The target is the PRD domain of the GlcA/glcB genes antiterminator from Staphylococcus carnosus: EVRLTNEIINKSILIMEHDLKYKIDTNSIQYQRFIRHIQFLIRRLQKGEIIQVNDEFGNMLKAHYPLCYNIAVKIIKMMQQHLDVEVYEAELIYLTLHINHFTQQNEKN

The starting binder is a nanobody of 115 residues: QLQLVESGGGLVQAGGSMRLSCAASRNIEDYPVGWHRQAPGKQRELVAKILAPFAIYADSVKGRFTISRDNTKNTVYLQMNSLKVEDTAVYYCAALDLDTQETYWGQGTQVTVSS

In silico complex, binder last:
């Protein structure tokens, strides 16, 4: 279970590095916040907990940050395969936000 | 533990303006933050919610209220213009921890709009 969590985290980082095209600084505060979020997300999924979100924020994030949204989709699909669970849209939206904050701190321009 | 303190409430005449502040004890940039209000005998209702750069408003306040945040001060504001007697309520600030799903509430600040 701890090893499964670490595997999910490692694969999440690989997905992000591939799609963002840079190496993630594992000493950054943004990395620590992202890992913390993933750990809480896994705990909610394993407990069968479902969170809800206002759809208006979700549509705004998808429209304005499509790269971050697509990365979040890939991570969620990987998690669903590892955990054999269904992940609902609220988790996708909040994960997109975390990825977006990460990329703003590392903006290439 | 995150602490929220509302300020800026008081008495104002209809048509007037008022700005509420919600000061956080630490950085809340990653938190969805909302203003809610509760009039006597009514249920608490969402007024405005910010997850910068996006904001959502209740229909009853659209065009009159503006939610904003200043991350350097760990503060979220609610600018209330063209106030109506119906806006009279206790206004509460709330922040949602996206990781734990815990909601933190302030004690509230009274807004009274007189005709």
């Amino acid at each position: 279970e701890v090893r499964l969590t670490n595997e999910i985290i490692n694969k999440s980082i690989l997905i992000m590095e591939h799609d963002l095209k840079y190496k993630i600084d594992t000493n950054s505060i943004q990395y620590q916040r992202f890992i913390r979020h993933i750990q809480f997300l896994i705990r909610r999924l394993q407990k069968g907990e479902i969170i809800q979100v206002n759809d208006e924020f979700g549509n705004m994030l998808k429209a304005h940050y499509p790269l971050c949204y697509n990365i979040a989709v890939k991570i969620i699909k990987m998690m669903q395969q590892h955990l054999d669970v269904e992940v609902y849209e609220a988790e996708l939206i909040y994960l997109t936000l975390h990825i977006n904050h990460f990329t703003q701190q590392n903006e290439k321009n | 533990q995150l602490q929220l303190v509302e300020s800026g409430g008081g008495l104002v005449q209809a048509g007037g303006s008022m700005r509420l502040s919600c000061a956080a004890s630490r950085n809340i940039e990653d938190y969805p933050v909302g203003w809610h209000r509760q009039a006597p005998g009514k249920q608490r209702e969402l007024v405005a919610k910010i997850l910068a750069p996006f904001a959502i408003y209740a229909d009853s306040v659209k065009g009159r209220f503006t939610i904003s945040r200043d991350n350097t001060k760990n503060t979220v504001y609610l600018q209330m213009n063209s106030l109506k007697v119906e806006d009279t309520a206790v206004y509460y600030c709330a922040a949602l921890d996206l990781d734990t799903q815990e909601t933190y509430w302030g004690q509230g600040t009274q807004v009274t709009v007189s005709s």

The site is mostly helical. The binder's CDR2 covers a largely hydrophobic patch around target Phe57, Met60, Leu61 and Tyr65. CDR3 lies against target Tyr94 and Phe40, with its Asp99 forming a salt bridge to target Arg36, while CDR1 reaches target Arg33 and His101. Residues are numbered sequentially along each chain, not by an antibody scheme.

All structures and effects described here are computed, not measured. Each mutant is compared with the current lead, which at first is the starting nanobody.

## Mutant 1: Ile56

Leucine in place of Ile56, in CDR2, has the predicted consequence of preserving binding. Isoleucine rests against target Glu56 and Phe57. Leucine is equally large and hydrophobic, but the mutant cannot be placed reliably on the target, so its contacts are unknown. The current lead keeps isoleucine.

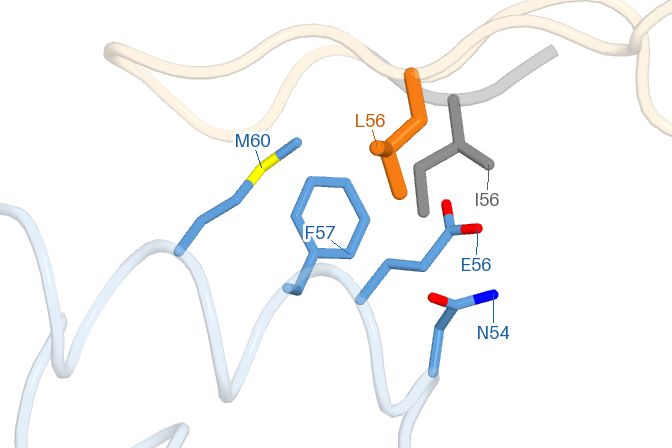
Leucine (orange) in place of Ile56 (gray), with target Asn54, Glu56, Phe57 and Met60 in blue. Here and below, any dashes link polar atoms that lie close in one sampled model; the text goes by what most predictions agree on, which may be fewer bonds.

## Mutant 2: Leu98

Think of proline in place of Leu98 as a predicted upgrade to binding. Both residues sit against target Tyr94, so the contacts alone do not explain the gain. Proline restricts the backbone and may hold CDR3 in a shape that suits the site. The mutation is carried forward.

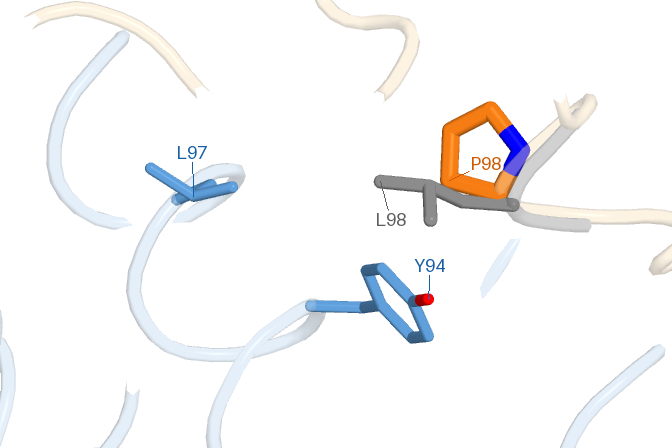
Proline in place of Leu98, with target Tyr94 and Leu97.

## Mutant 3: Pro32

As far as modelled binding goes, leucine in place of Pro32 is beneficial. Proline at this CDR1 position touches target Tyr94, whereas leucine meets target Phe57. The gain may come from having an aliphatic side chain without proline's backbone constraint, rather than from that particular partner. This mutant becomes the current lead.

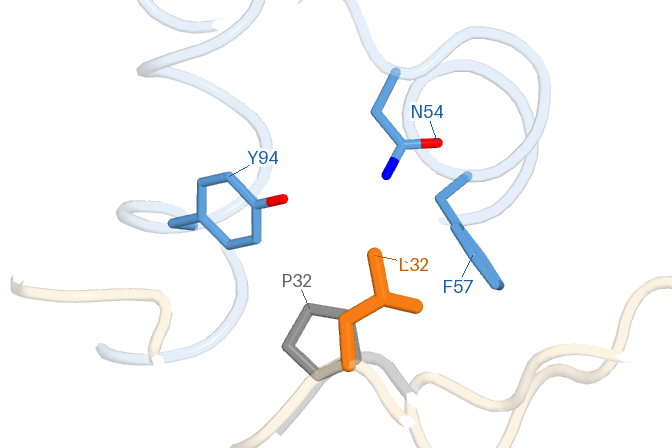
Leucine in place of Pro32, with target Asn54, Phe57 and Tyr94.

## Mutant 4: Phe54

The computed consequence of histidine in place of Phe54 is preserved binding. This CDR2 phenylalanine nestles among target Phe57, Met60, Leu61, His64 and Tyr65. Histidine lets go of Phe57 and Leu61 but adds a hydrogen bond to Tyr65. Elsewhere, binder Leu32 gains target Tyr94 and Leu97, while binder Asp30 loses target His101. The changes seem to cancel, and Phe54 stays.

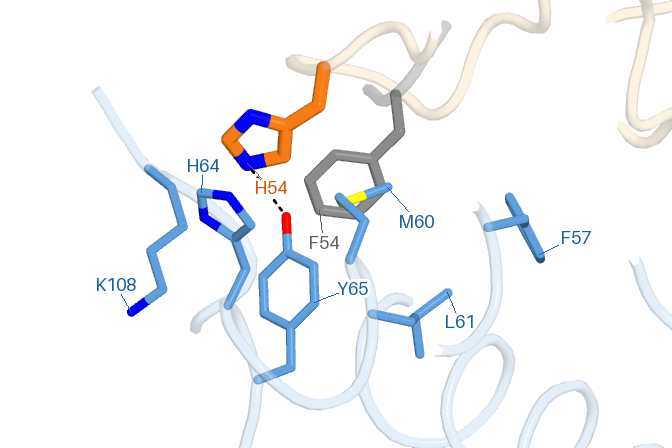
Histidine in place of Phe54, with target Phe57, Met60, Leu61, His64 and Tyr65.

## Mutant 5: Phe54

Think of valine in place of Phe54 as a downgrade to predicted binding. Valine still touches target Phe57, His64 and Tyr65 but no longer reaches Met60 or Leu61. Since histidine is tolerated, the likely shortcoming is the lack of a broad, flat ring to span this patch. The mutation is dropped.

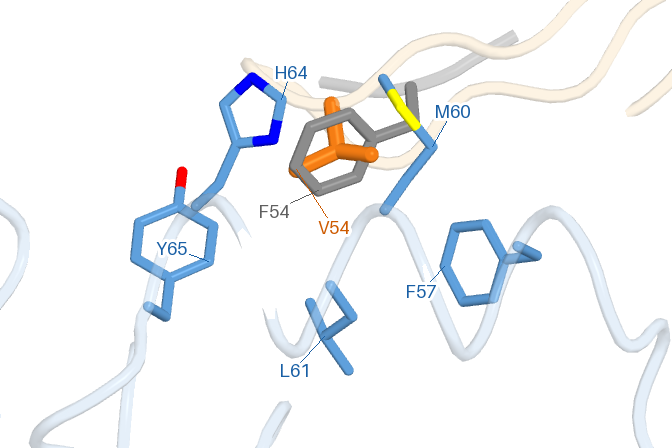
Valine in place of Phe54, with target Phe57, Met60, Leu61, His64 and Tyr65.

## Mutant 6: Lys49

For binding the target, valine in place of Lys49 is predicted to be severely detrimental. In the current lead, this CDR2 lysine lies against target Phe57. Its long side chain may supply a reach that valine lacks, but the mutant yields no trustworthy model of the complex, so the cause is uncertain. Lysine is retained.

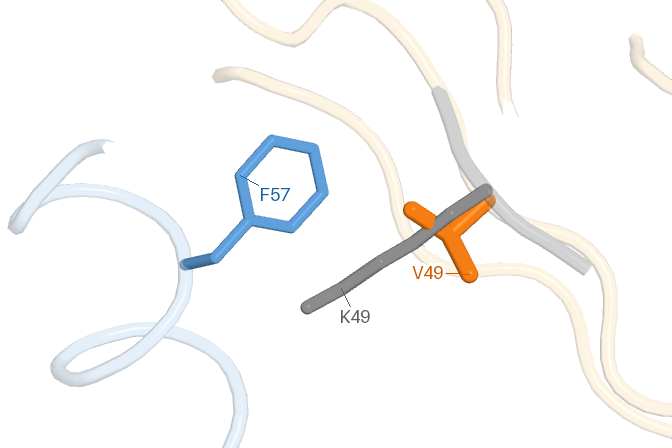
Valine in place of Lys49, with target Phe57 and the old binder overlaid on the new pose.

## Mutant 7: Leu51

The expected consequence of isoleucine in place of Leu51 is slightly weakened binding. Either isomer contacts target Phe57 and Leu97 from CDR2. In the mutant, however, binder Lys49 and Phe54 both lose touch with Phe57. Branching nearer the backbone may disturb these neighbours by more than new packing on target Tyr94 repays. Leu51 stays.

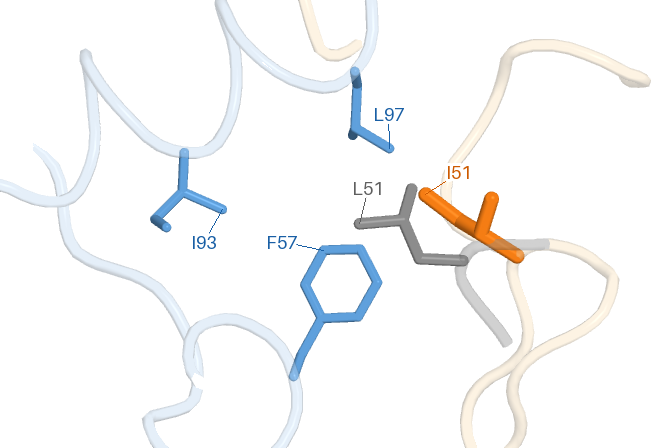
Isoleucine in place of Leu51, with target Phe57, Ile93 and Leu97.

## Mutant 8: Pro53

Glutamate in place of Pro53 can be thought of as an upgrade to computed binding. The CDR2 proline only grazes target Tyr65, while glutamate both leans on it and forms a hydrogen bond to it. Tyrosine offers a ring and a hydroxyl, and a longer side chain with a polar tip can plausibly use both. Glu53 joins the current lead.

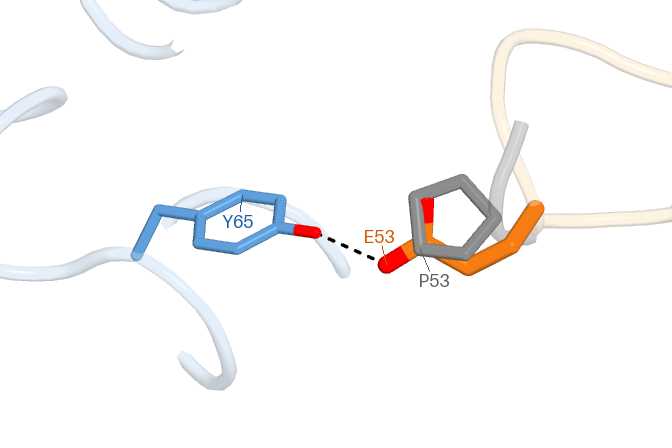
Glutamate in place of Pro53, with target Tyr65.

## Mutant 9: Ile56

As far as predicted binding goes, leucine in place of Ile56 is neutral in the current lead. Both side chains contact target Asn54, Glu56 and Phe57, consistent with an even exchange. A salt bridge appears between binder Asp97 and target Arg36 without evident benefit. The mutation is not adopted.

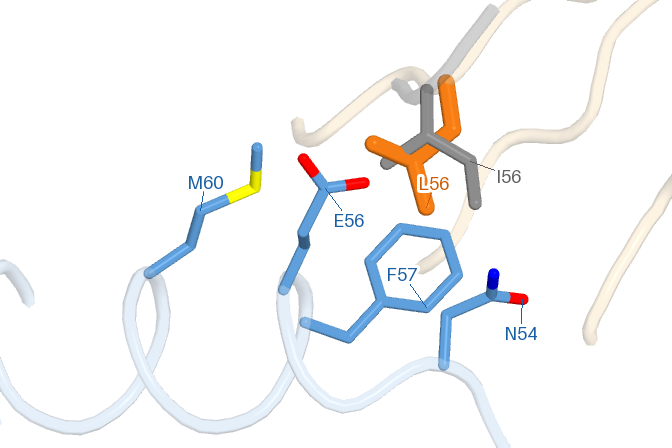
Leucine in place of Ile56, with target Asn54, Glu56, Phe57 and Met60.

## Mutant 10: Leu32

Valine in place of Leu32 leaves modelled binding about where it was. The side chain's contact moves from target Phe57 to Tyr94, the partner that proline had. This suggests that the earlier gain at this position does not depend on touching Phe57. The current lead keeps leucine.

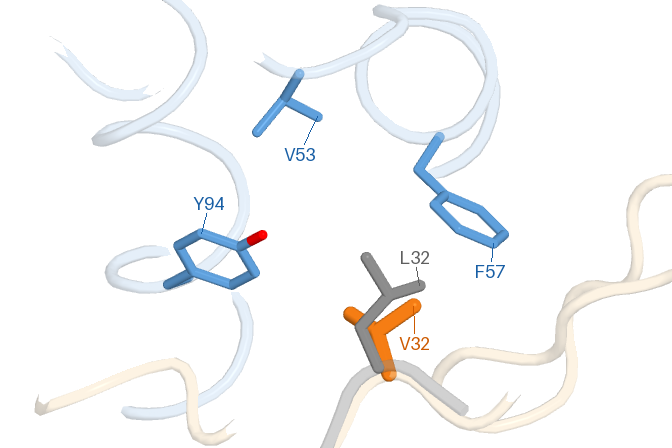
Valine in place of Leu32, with target Val53, Phe57 and Tyr94.

## Mutant 11: Asp30

Think of threonine in place of Asp30 as a neutral mutation for predicted binding. The CDR1 aspartate forms a hydrogen bond to target His101, whereas threonine merely brushes target His101 and Arg33. That bond appears to be worth little, perhaps because water can satisfy the same groups. Asp30 remains.

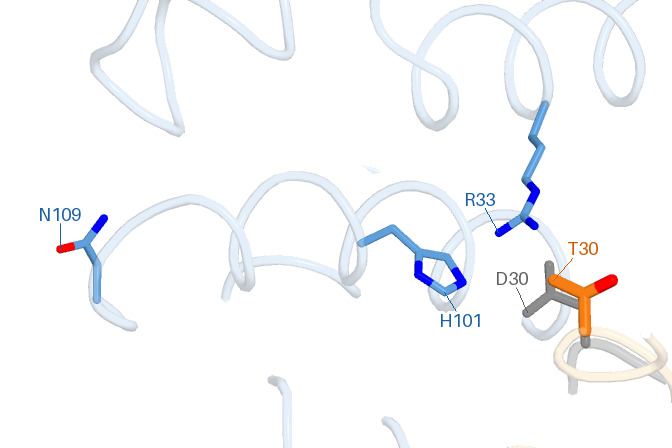
Threonine in place of Asp30, with target Arg33, His101 and Asn109.

## Mutant 12: Leu96

Where binding is concerned, arginine in place of Leu96 is predicted to be beneficial. Leucine at this CDR3 position hardly reaches target Tyr94. Arginine forms hydrogen bonds to that tyrosine and to the backbone of target Gln52, so its length and donor-rich tip probably put an underused position to work. The mutation is carried forward.

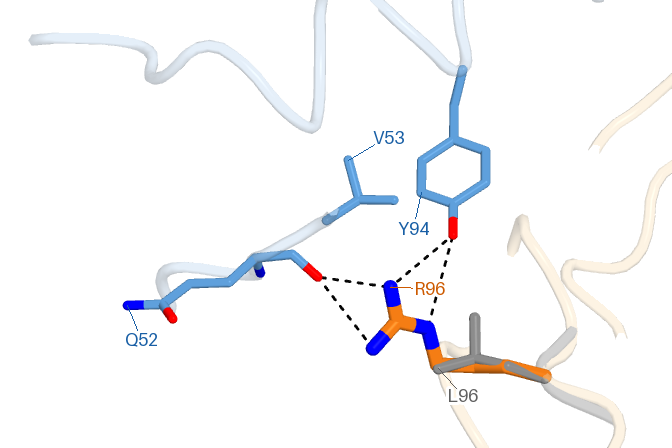
Arginine in place of Leu96, with target Gln52, Val53 and Tyr94.

## Mutant 13: Tyr31

The predicted consequence of aspartate in place of Tyr31 is preserved binding. Neither residue makes lasting contact with the target, which may be why CDR1 tolerates so different a side chain. Binder Glu29 gains a salt bridge to target Arg33 and binder Gln101 trades target Arg44 for Tyr94, to no net effect. The current lead is unchanged.

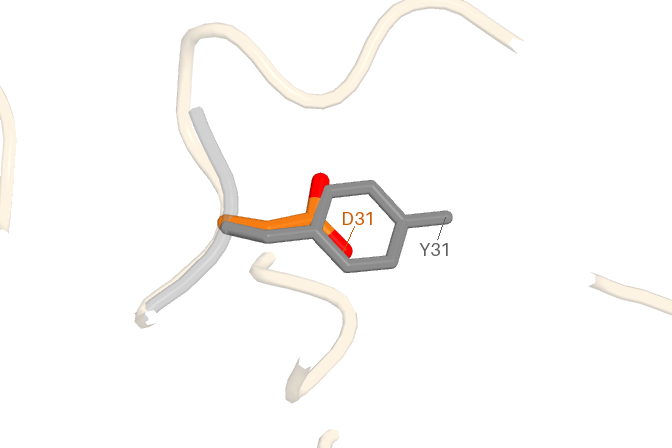
Aspartate in place of Tyr31, with no target residue near enough to draw.

## Mutant 14: Gln101

Regard leucine in place of Gln101 as a downgrade to modelled binding. The CDR3 glutamine rests on target Arg44 and Ile51, and leucine keeps both while adding Tyr94. However, the hydrogen bonds from binder Lys49 to target Asn54 and from binder Arg96 to the target Gln52 backbone disappear. A hydrophobic residue here may draw the loop into a less favorable fit. Glutamine stays.

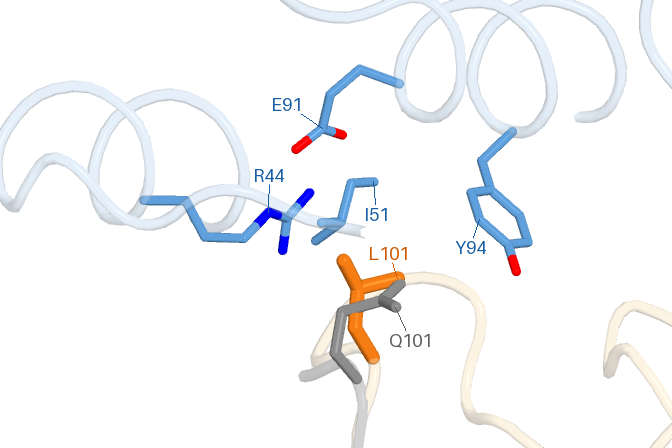
Leucine in place of Gln101, with target Arg44, Ile51, Glu91 and Tyr94.

## Mutant 15: Ile56

As far as computed binding goes, leucine in place of Ile56 is slightly beneficial in the current lead. Isoleucine here touches target Asn54 and Phe57; leucine also reaches Glu56, and binder Pro98 picks up target His98. The same mutation was neutral twice before, so this small gain may depend on Arg96 or reflect variation between predictions. Leu56 is adopted.

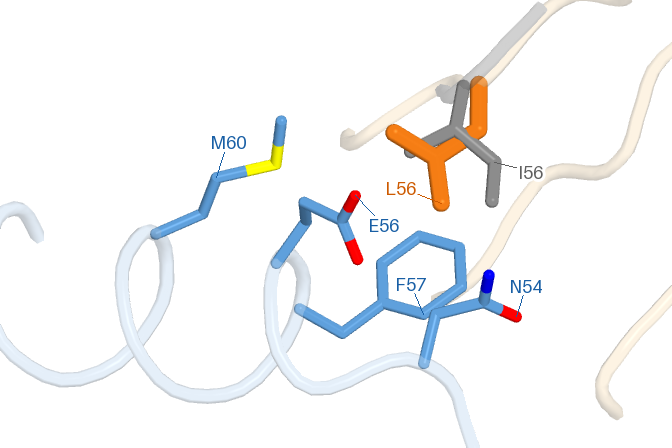
Leucine in place of Ile56, with target Asn54, Glu56, Phe57 and Met60.

## Mutant 16: Leu56

Tryptophan in place of Leu56 has the expected consequence of weakening binding. It keeps target Glu56 and Phe57, even adding a hydrogen bond to Glu56, but loses Asn54. Binder Lys49 and Arg96 also give up their hydrogen bonds to target Asn54 and Gln52, respectively. The bulky ring probably unsettles the fit along this target loop. The current lead keeps leucine.

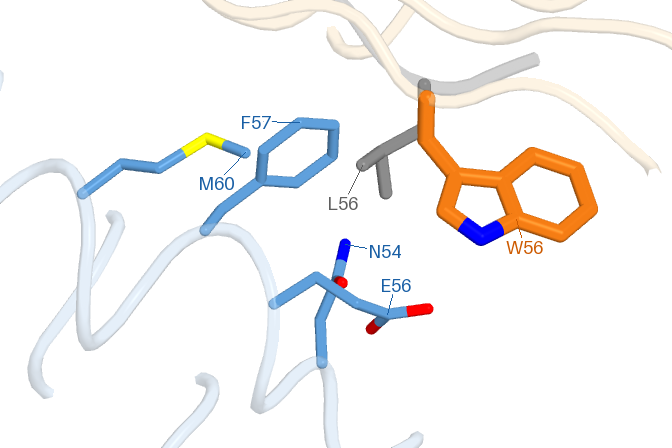
Tryptophan in place of Leu56, with target Asn54, Glu56, Phe57 and Met60.

## Mutant 17: Gln101

Think of methionine in place of Gln101 as a predicted downgrade to binding. Like leucine, it adds target Tyr94 to the contacts with Arg44 and Ile51. Packing is lost elsewhere, including that of binder Asp99 on target Arg36 and binder Pro98 on target His98. With both hydrophobic replacements faring worse, glutamine's polar amide seems better suited beside the charged Arg44. Gln101 is retained.

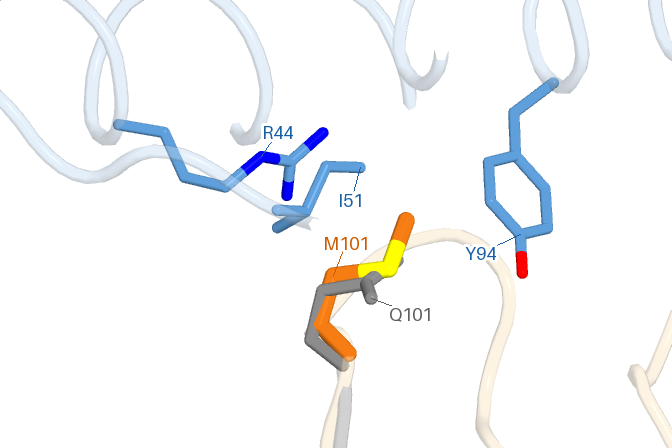
Methionine in place of Gln101, with target Arg44, Ile51 and Tyr94.

## Mutant 18: Leu32

For modelled binding to the target, isoleucine in place of Leu32 is neutral. It contacts target Val53 instead of Phe57. Leucine, valine and isoleucine thus perform alike with different partners, suggesting a forgiving hydrophobic neighbourhood. Leu32 stays.

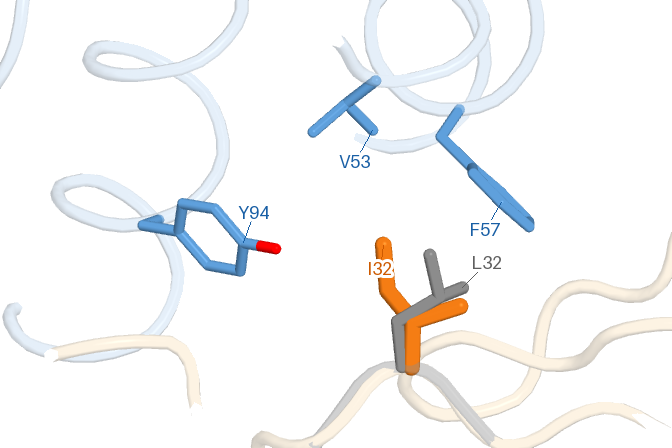
Isoleucine in place of Leu32, with target Val53, Phe57 and Tyr94.

## The resulting nanobody

The best design overall is mutant 15: QLQLVESGGGLVQAGGSMRLSCAASRNIEDYLVGWHRQAPGKQRELVAKILAEFALYADSVKGRFTISRDNTKNTVYLQMNSLKVEDTAVYYCAARDPDTQETYWGQGTQVTVSS

It carries leucine in place of Pro32, glutamate in place of Pro53, leucine in place of Ile56, arginine in place of Leu96 and proline in place of Leu98. Its interface is modelled with confidence, and it is predicted to bind far better than the starting nanobody.

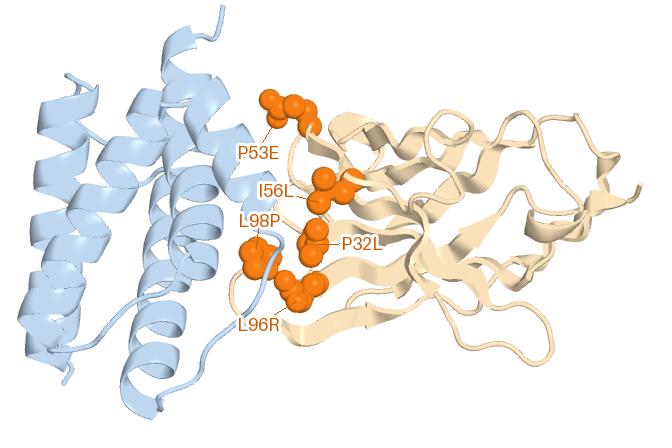
The whole final complex, with the target pale blue, the binder pale orange and the side chains that differ from the start as orange spheres.

## What this target wants

In CDR2, the predictions favor close coverage of the patch around target Phe57. That means a ring at binder position 54, either phenylalanine or histidine, a long lysine at 49, and leucines at 51 and 56, each only narrowly preferred to isoleucine. Glutamate at binder position 53 extends the interface with a hydrogen bond to target Tyr65.

In CDR3, they favor arginine at 96 to reach target Gln52 and Tyr94, proline at 98 against that same tyrosine, and glutamine at 101 beside target Arg44. Binder Asp99 engages target Arg36, His37, Phe40 and Arg44, and binder Thr100 rests on Phe40, though neither is tested by mutation. CDR1 is more permissive: leucine, valine or isoleucine serves at 32, and the substitutions at 30 and 31 make little difference.

The predictions argue most strongly against valine at binder position 49, and also against valine at 54, tryptophan at 56, and leucine or methionine at 101. Those at 56 and 101 each add a local interaction and still fare worse, so judge a new contact together with what happens across the rest of the interface.